Designing a minibinder against a Bacteroidales tetratricopeptide repeat protein

Target, a tetratricopeptide repeat protein from Bacteroidales: MEQLNTIKELINQGSVEGAIQRLDQMLQTDFPGKDEAYYLRGNAYRKLGNWQQALNNYRYAIDLNPESPAQQAHQMVMDILNFFNKDMYNQ

Starting binder: SKLDRRRIERFIDRLVKILDEYDSDEHIDAFELFLEFYKLSDKEIRKFIRKEFKKLVKKYFKVDSKIKDALEDVLKEMDDYEDELEDDDQ

Predicted starting complex, target first:
Amino acid sequence: MEQLNTIKELINQGSVEGAIQRLDQMLQTDFPGKDEAYYLRGNAYRKLGNWQQALNNYRYAIDLNPESPAQQAHQMVMDILNFFNKDMYNQ
Amino acid sequence: SKLDRRRIERFIDRLVKILDEYDSDEHIDAFELFLEFYKLSDKEIRKFIRKEFKKLVKKYFKVDSKIKDALEDVLKEMDDYEDELEDDDQ
């Protein structure tokens, strides 16, 4: 769990690529708190502008923990993408 | 468009509800996400968002100082972004 706090600080400081590398390695294993790791990787991808990977990781977090803060983040990202991506109505 | 403005108003209402329900640092990321939305928006939408936030600051002035202060912080970040854009246009 202190590893996740360190990764959170990396993301907040803008070192998002390094945070993703560390999360990629952690997520190859089983550990308590995988839902938080997916949430943080979603946040990192969001800051990179990779909205699709952000949504993917938020969903992974929600699947593991329906009460994850990723629930609200996912909804907000979906609302933003629907606002700019009008795929259902702009085809 | 009026549809876009209505969607933006709903986004802002969701943000305010999150701020009201979540005082902890765990959910501060909602601010960052809304600012990313703001920065992705065109000039007309950004102007509308700032106008709506100013209305909300006045609404919450003596109602809930936490929400008022949070909205002012976001509005300051928006103003700083607009100042950055003007400098880059020089």

All structures and outcomes here are computed, not measured by experiment.

The starting binder is the first template, the design to beat. Its Leu40 touches target Phe84, and its Ile45 touches target Phe83. What is the expected affinity change for L40Y with I45L? None to speak of, so the template stays. Tyr40 adds target Ile80 and a hydrogen bond to Lys86, while Leu45 keeps Phe83. Packing lost at binder Ile8 and Leu33 may offset the gains.

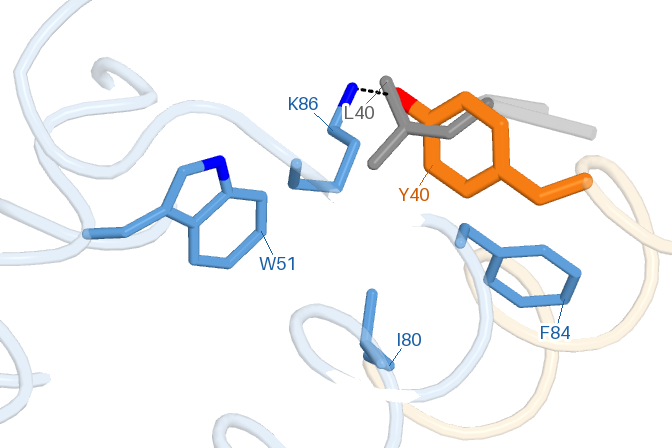
L40Y near target Trp51, Ile80, Phe84 and Lys86, with the old side chain gray, the new one orange and target residues blue. The close-ups each come from a single predicted structure, whose polar contacts are dashed; the discussion ignores those that don't recur across predictions.

Binder Arg7 rests against target Phe83. If only improvements are kept, does R7K qualify? It doesn't; predicted binding is flat. Lys7 sits near the like-charged target Lys86 but still touches Phe83, which either side chain's hydrocarbon stem can apparently cover.

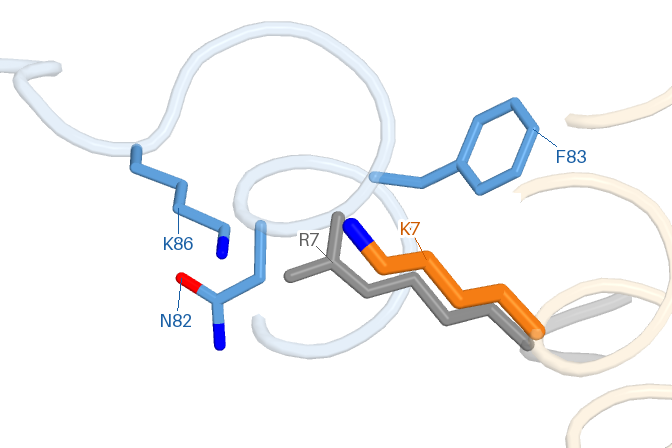
R7K near target Asn82, Phe83 and Lys86.

Leu33, in the binder's second helix, nestles among target Arg46, Trp51, Met76, Val77 and Ile80. Is L33R tolerated? No, predicted affinity falls sharply, and no reliable binding arrangement emerges. A positive charge probably suits neither this largely hydrophobic pocket nor the neighboring Arg46.

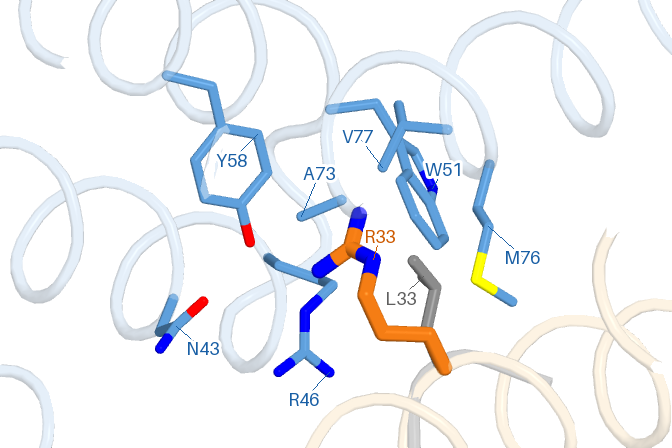
L33R laid onto the earlier design's pose, near target Arg46, Trp51, Met76 and Val77.

Binder Asp29 hydrogen-bonds to target Tyr39 and Asn43. What affinity change is expected for D29R? A decrease. The candidate cannot be placed with confidence, but arginine may be too long for this polar site and repelled by target Arg46.

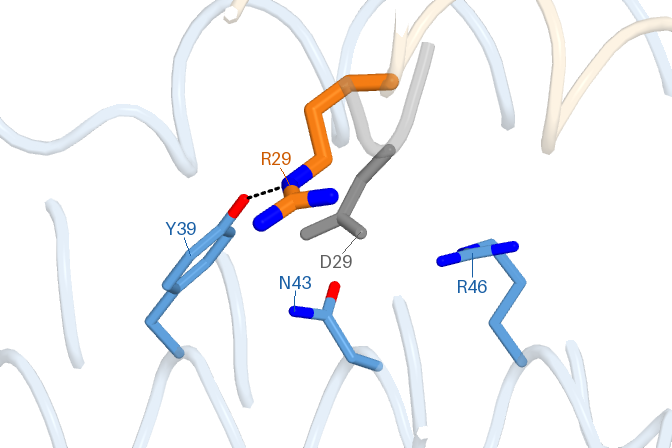
D29R near target Tyr39, Asn43 and Arg46.

Binder Phe11 lies against target Asp79 and Phe83, while binder Leu33 fills its pocket. Does F11T with L33R qualify as an improvement? It doesn't; predicted binding drops steeply, and the complex is uncertain. L33R alone also causes a large loss, so the effect of F11T is unknown.

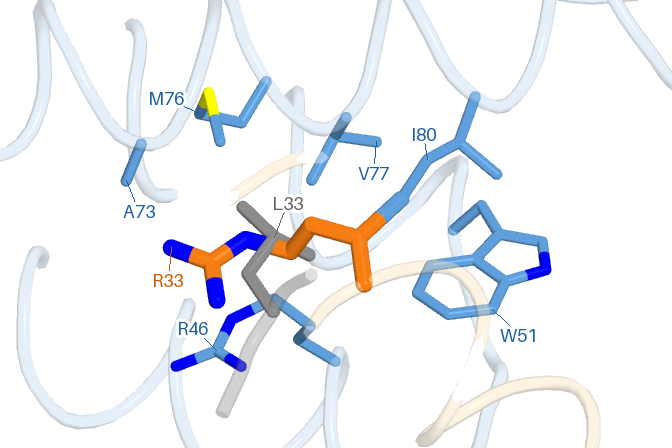
L33R near target Arg46, Trp51, Met76, Val77 and Ile80.

Binder Asp29 still bonds to target Tyr39 and Asn43. Is D29N tolerated? Yes, and predicted affinity even improves greatly, making this candidate the template. Asn29 hydrogen-bonds to target Asn43, Arg46 and Tyr58. Elsewhere, binder Lys17 and Tyr22 reach target Gln72, and binder Arg7 bonds to the backbone of target Asn82. The amide keeps aspartate's size but can donate as well as accept hydrogen bonds, which likely suits this site.

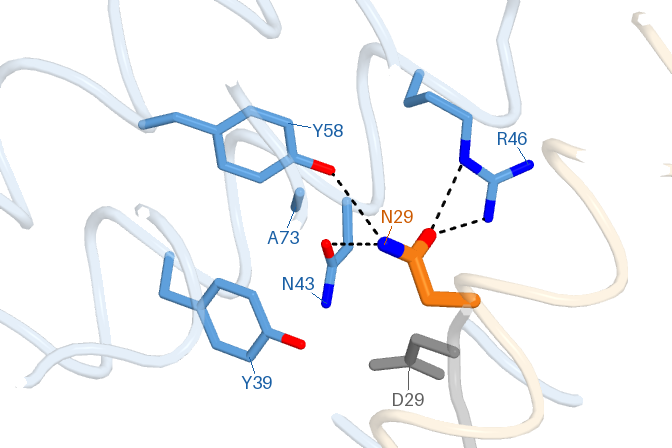
D29N near target Tyr39, Asn43, Arg46 and Tyr58.

Binder Glu36 leans on target Trp51, and binder Ile45 on target Phe83. How is affinity expected to respond to E36I with I45K? It increases, and both changes join the template. Ile36 touches target Ile80 as well as Trp51, and Lys45 keeps Phe83. Extending the hydrophobic face is a plausible reason, though neither change is tested alone.

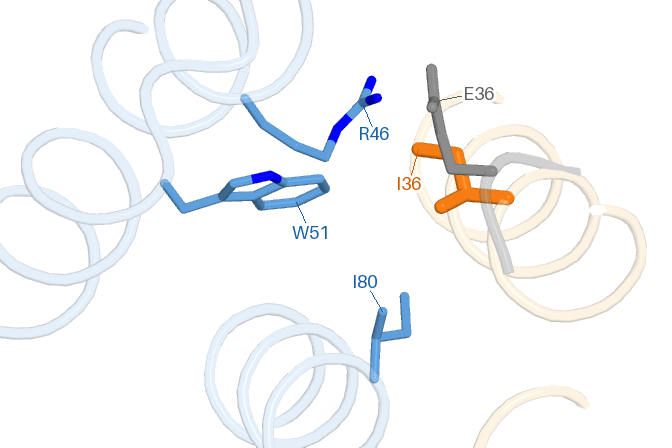
E36I near target Arg46, Trp51 and Ile80.

Binder Glu32 forms salt bridges with target Arg46 and Lys47. Does E32W earn a place in the template? It doesn't; modelled binding is far weaker. Trp32 lies against Arg46, but the salt bridges vanish, as does the bond from binder Asn29 to target Tyr58. This basic patch seems to need a negative partner.

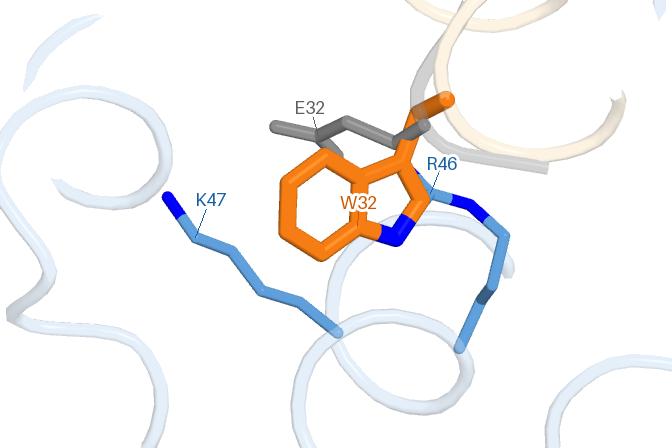
E32W near target Arg46 and Lys47.

Binder Leu33 occupies the pocket around target Met76, Val77 and Ile80. Can L33Y be made without losing affinity? No, the predicted loss is large. Tyr33 keeps the pocket contacts and hydrogen-bonds to target Tyr58, while binder Asn29 loses its own bond there. The larger, more polar side chain may crowd the pocket and compete with Asn29.

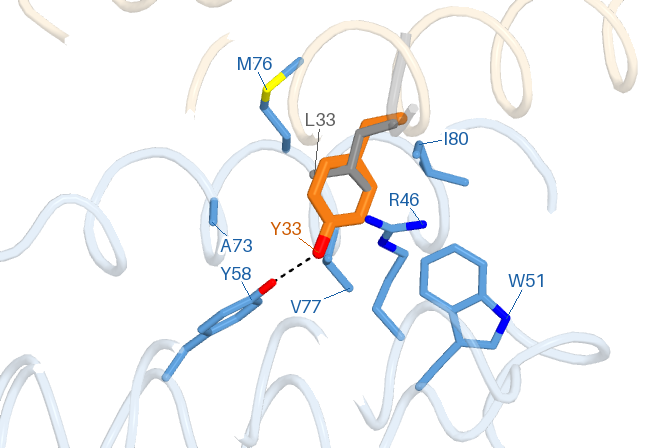
L33Y near target Trp51, Tyr58, Met76, Val77 and Ile80.

Arg14, in the binder's first helix, forms a salt bridge with target Asp79, bonds to Gln72 and touches Gln75 and Met76. Binder Ser41, in a loop, meets target Phe84. What is the expected affinity change for R14Y with S41T? A large decrease. Tyr14 keeps only Met76, Thr41 has no lasting contact, and binder Asp25 loses its salt bridge to target Lys8. The missing charge pairs may be responsible, but the changes cannot be separated.

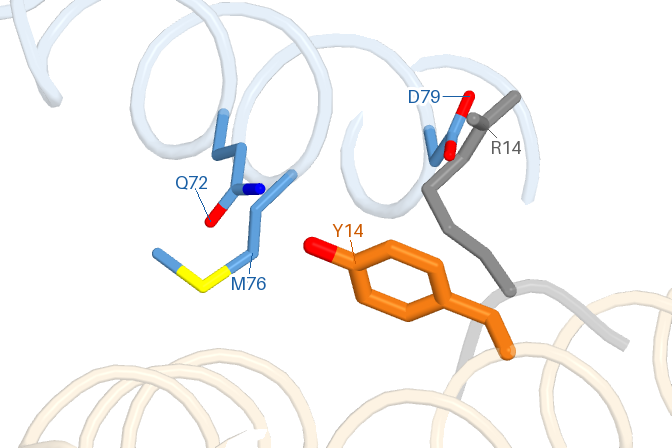
R14Y near target Gln72, Met76 and Asp79, with the old binder laid onto the new pose.

Binder Arg14 and Asp25 pair with target Asp79 and Lys8, respectively. Does R14F with D25Q count as an improvement? It doesn't; predicted binding falls heavily, leaving no trustworthy structure. Neither new residue can form a salt bridge, which may explain the loss.

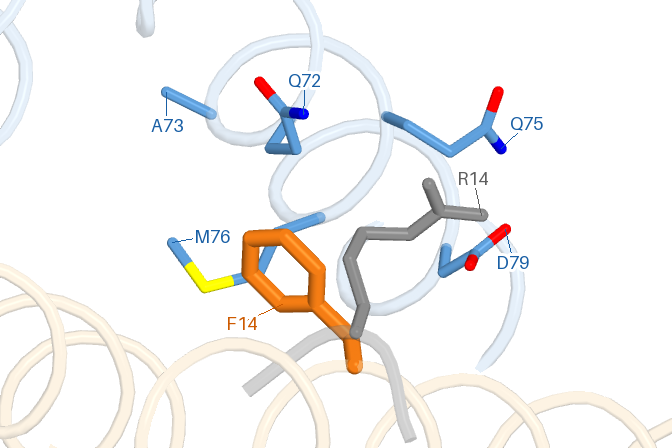
R14F near target Gln72, Gln75, Met76 and Asp79.

Binder Arg7 touches target Phe83, and binder Ser41 touches target Phe84. Is R7E with S41T tolerated? No, predicted affinity drops. Binder Glu7 and Asp4 form salt bridges with target Lys86, but Glu7 leaves Phe83, Thr41 shifts onto it, and binder Phe37 loses Phe84. The new charge pairs perhaps fail to repay the disturbed aromatic packing.

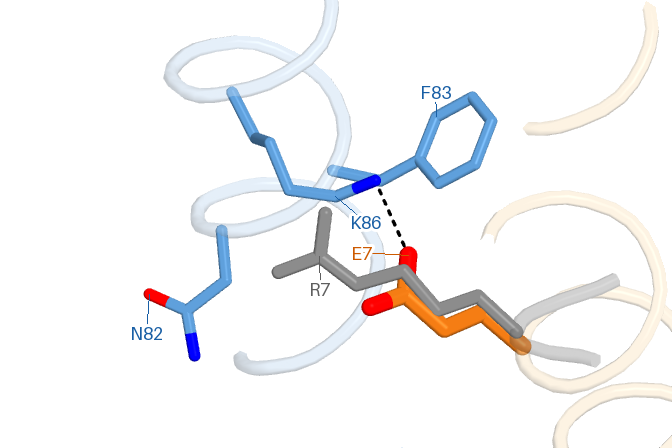
R7E near target Asn82, Phe83 and Lys86.

Lys45, in the binder's third helix, rests on target Phe83. What affinity change is expected for K45Q? Hardly any, so Lys45 stays. Gln45 makes the same contact, suggesting that charge matters little here.

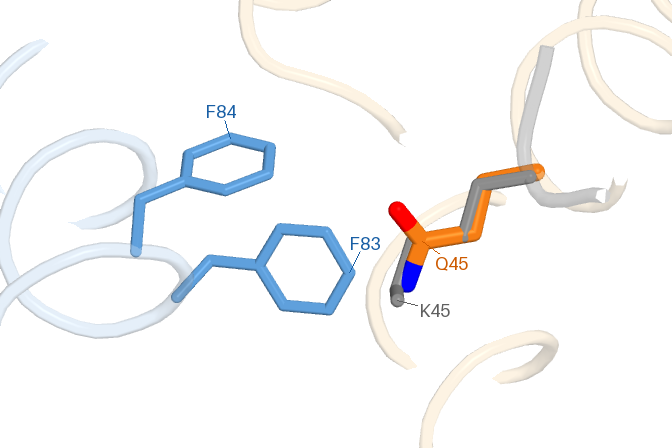
K45Q near target Phe83 and Phe84.

Binder Arg7 contacts target Phe83, while binder Glu26 lies against target Tyr39 and Pro69. Does R7K with E26D qualify as a gain? It does; predicted binding rises, and this candidate becomes the template. Both residues keep their partners, Asp26 adds a hydrogen bond to Tyr39, and binder Arg14 gains one to target Gln75. Since R7K alone is neutral on an earlier template, the shorter acid is the likelier contributor.

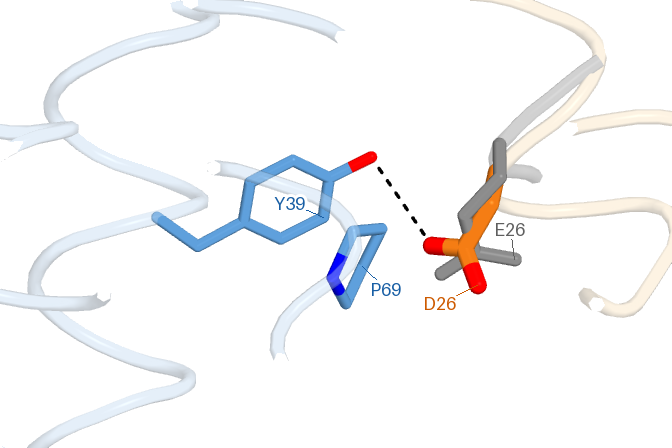
E26D near target Tyr39 and Pro69.

Tyr22, in a binder loop, bonds to the backbone of target Glu67 and touches Ser68 and Pro69. Binder Phe37 spans target Ile80, Phe83 and Phe84. Does affinity withstand Y22R with F37I? No, a large loss is predicted. Arg22 adds hydrogen bonds, but Ile37 reaches only Ile80, and binder Asp4 and Lys7 lose Phe83. Uncovering the target's phenylalanines may outweigh the polar gains, though either change could contribute.

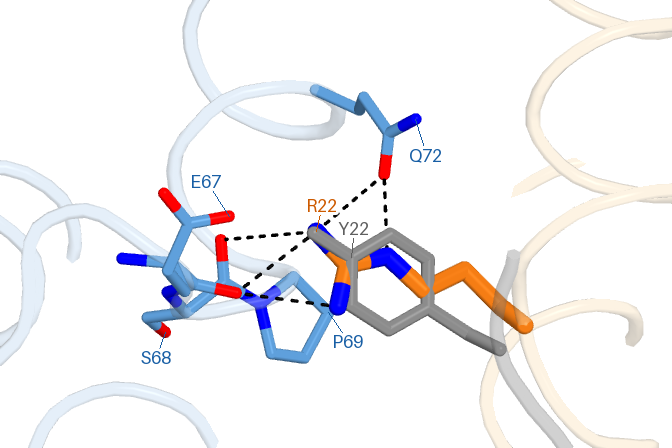
Y22R near target Glu67, Ser68, Pro69 and Gln72.

Binder Glu32 pairs with target Arg46 and Lys47, and binder Ile36 covers target Trp51 and Ile80. What is expected of affinity with E32R and I36E? A large decrease. The binder docks differently, with Arg32 finding no stable partner and Glu36 just grazing target Tyr89. Repulsion from the basic patch and lost hydrophobic packing are plausible causes.

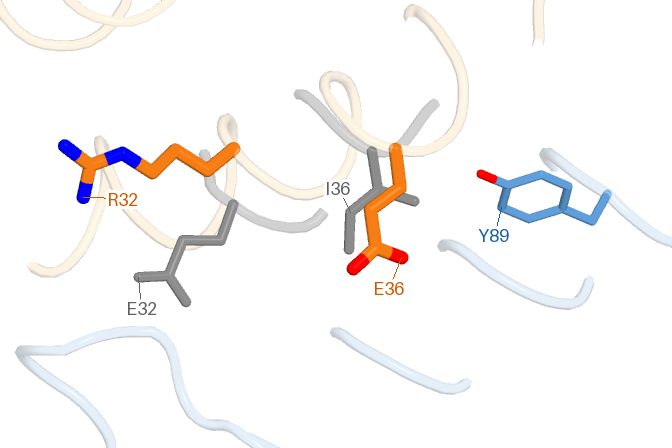
I36E and E32R with target Tyr89, the old binder laid onto the new pose.

Binder Lys17 touches target Gln72. Does K17Y make the cut as an improvement? It doesn't; computed binding is about level. Tyr17 also touches Gln72, and binder Arg14 switches its hydrogen bond from target Gln75 to Gln72. Either side chain appears adequate at position 17.

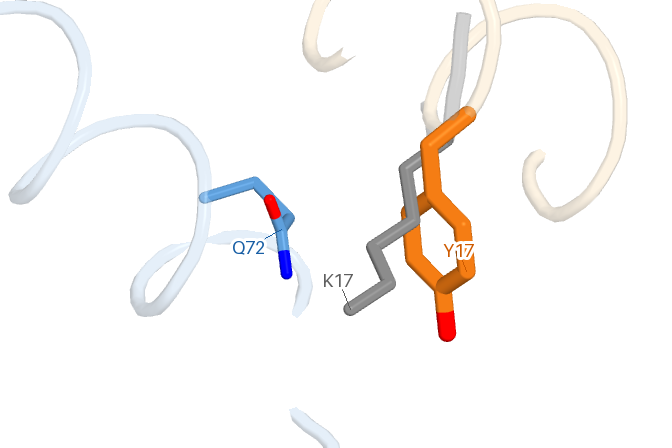
K17Y near target Gln72.

Binder Phe11 now sits against target Met76, Asp79 and Ile80, while binder Asp26 bonds to target Tyr39 and touches Pro69. Is F11V with D26Y tolerated? No, predicted affinity is much lower. Val11 only brushes Met76 and Asp79, and Tyr26 bonds to target Glu36 instead of Tyr39. Valine may leave a gap and tyrosine may be too bulky, but their shares are unknown.

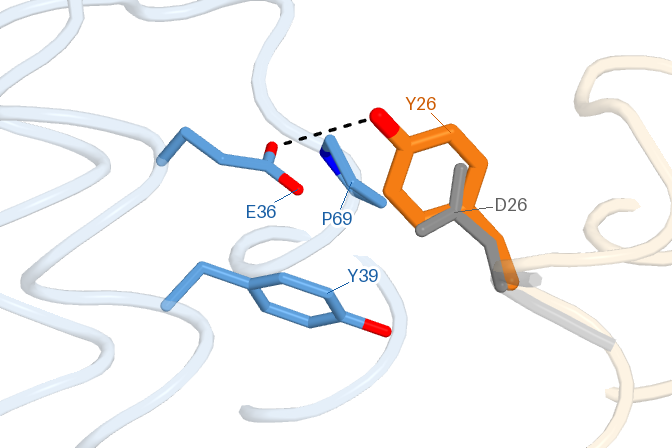
D26Y near target Glu36, Tyr39 and Pro69.

The best design carries R7K, E26D, D29N, E36I and I45K. It is predicted to bind far better than the start, with a confidently modelled interface.

Its sequence: SKLDRRKIERFIDRLVKILDEYDSDDHINAFELFLIFYKLSDKEKRKFIRKEFKKLVKKYFKVDSKIKDALEDVLKEMDDYEDELEDDDQ

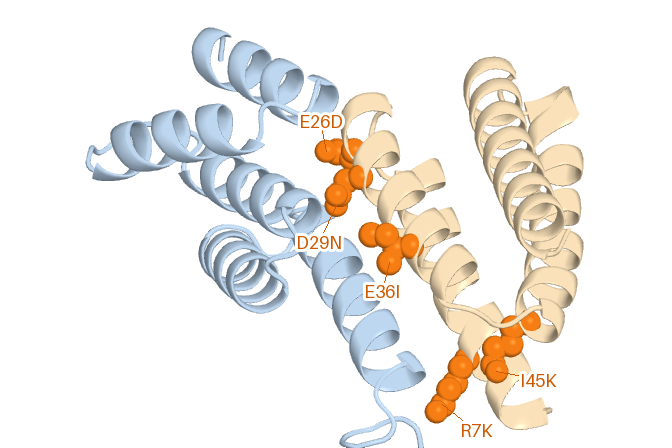
The final complex, with the target pale blue, the binder pale orange and side chains that differ from the start as orange spheres.

Against this target, the predictions favor a hydrophobic face on the binder's second helix: Leu33 in the pocket around target Met76, Val77 and Ile80, Ile36 on target Trp51, and Phe37 on target Phe83 and Phe84. Beside it, they favor a small amide at binder position 29 for target Asn43, Arg46 and Tyr58, an acid at 32 for target Arg46 and Lys47, and a short acid at 26 for target Tyr39. On the first helix, Phe11 and Arg14 appear worth keeping against target Met76 and Asp79. The evidence is clearest for binder positions 29, 32 and 33; the rest comes from paired changes.

Binder positions 17 and 45 seem permissive, and 7 accepts arginine or lysine. The predictions disfavor arginine at 29, arginine or tyrosine at 33, and removing the acid at 32. Less certainly, they also disfavor an aromatic ring at 14 and smaller side chains at 11 or 37.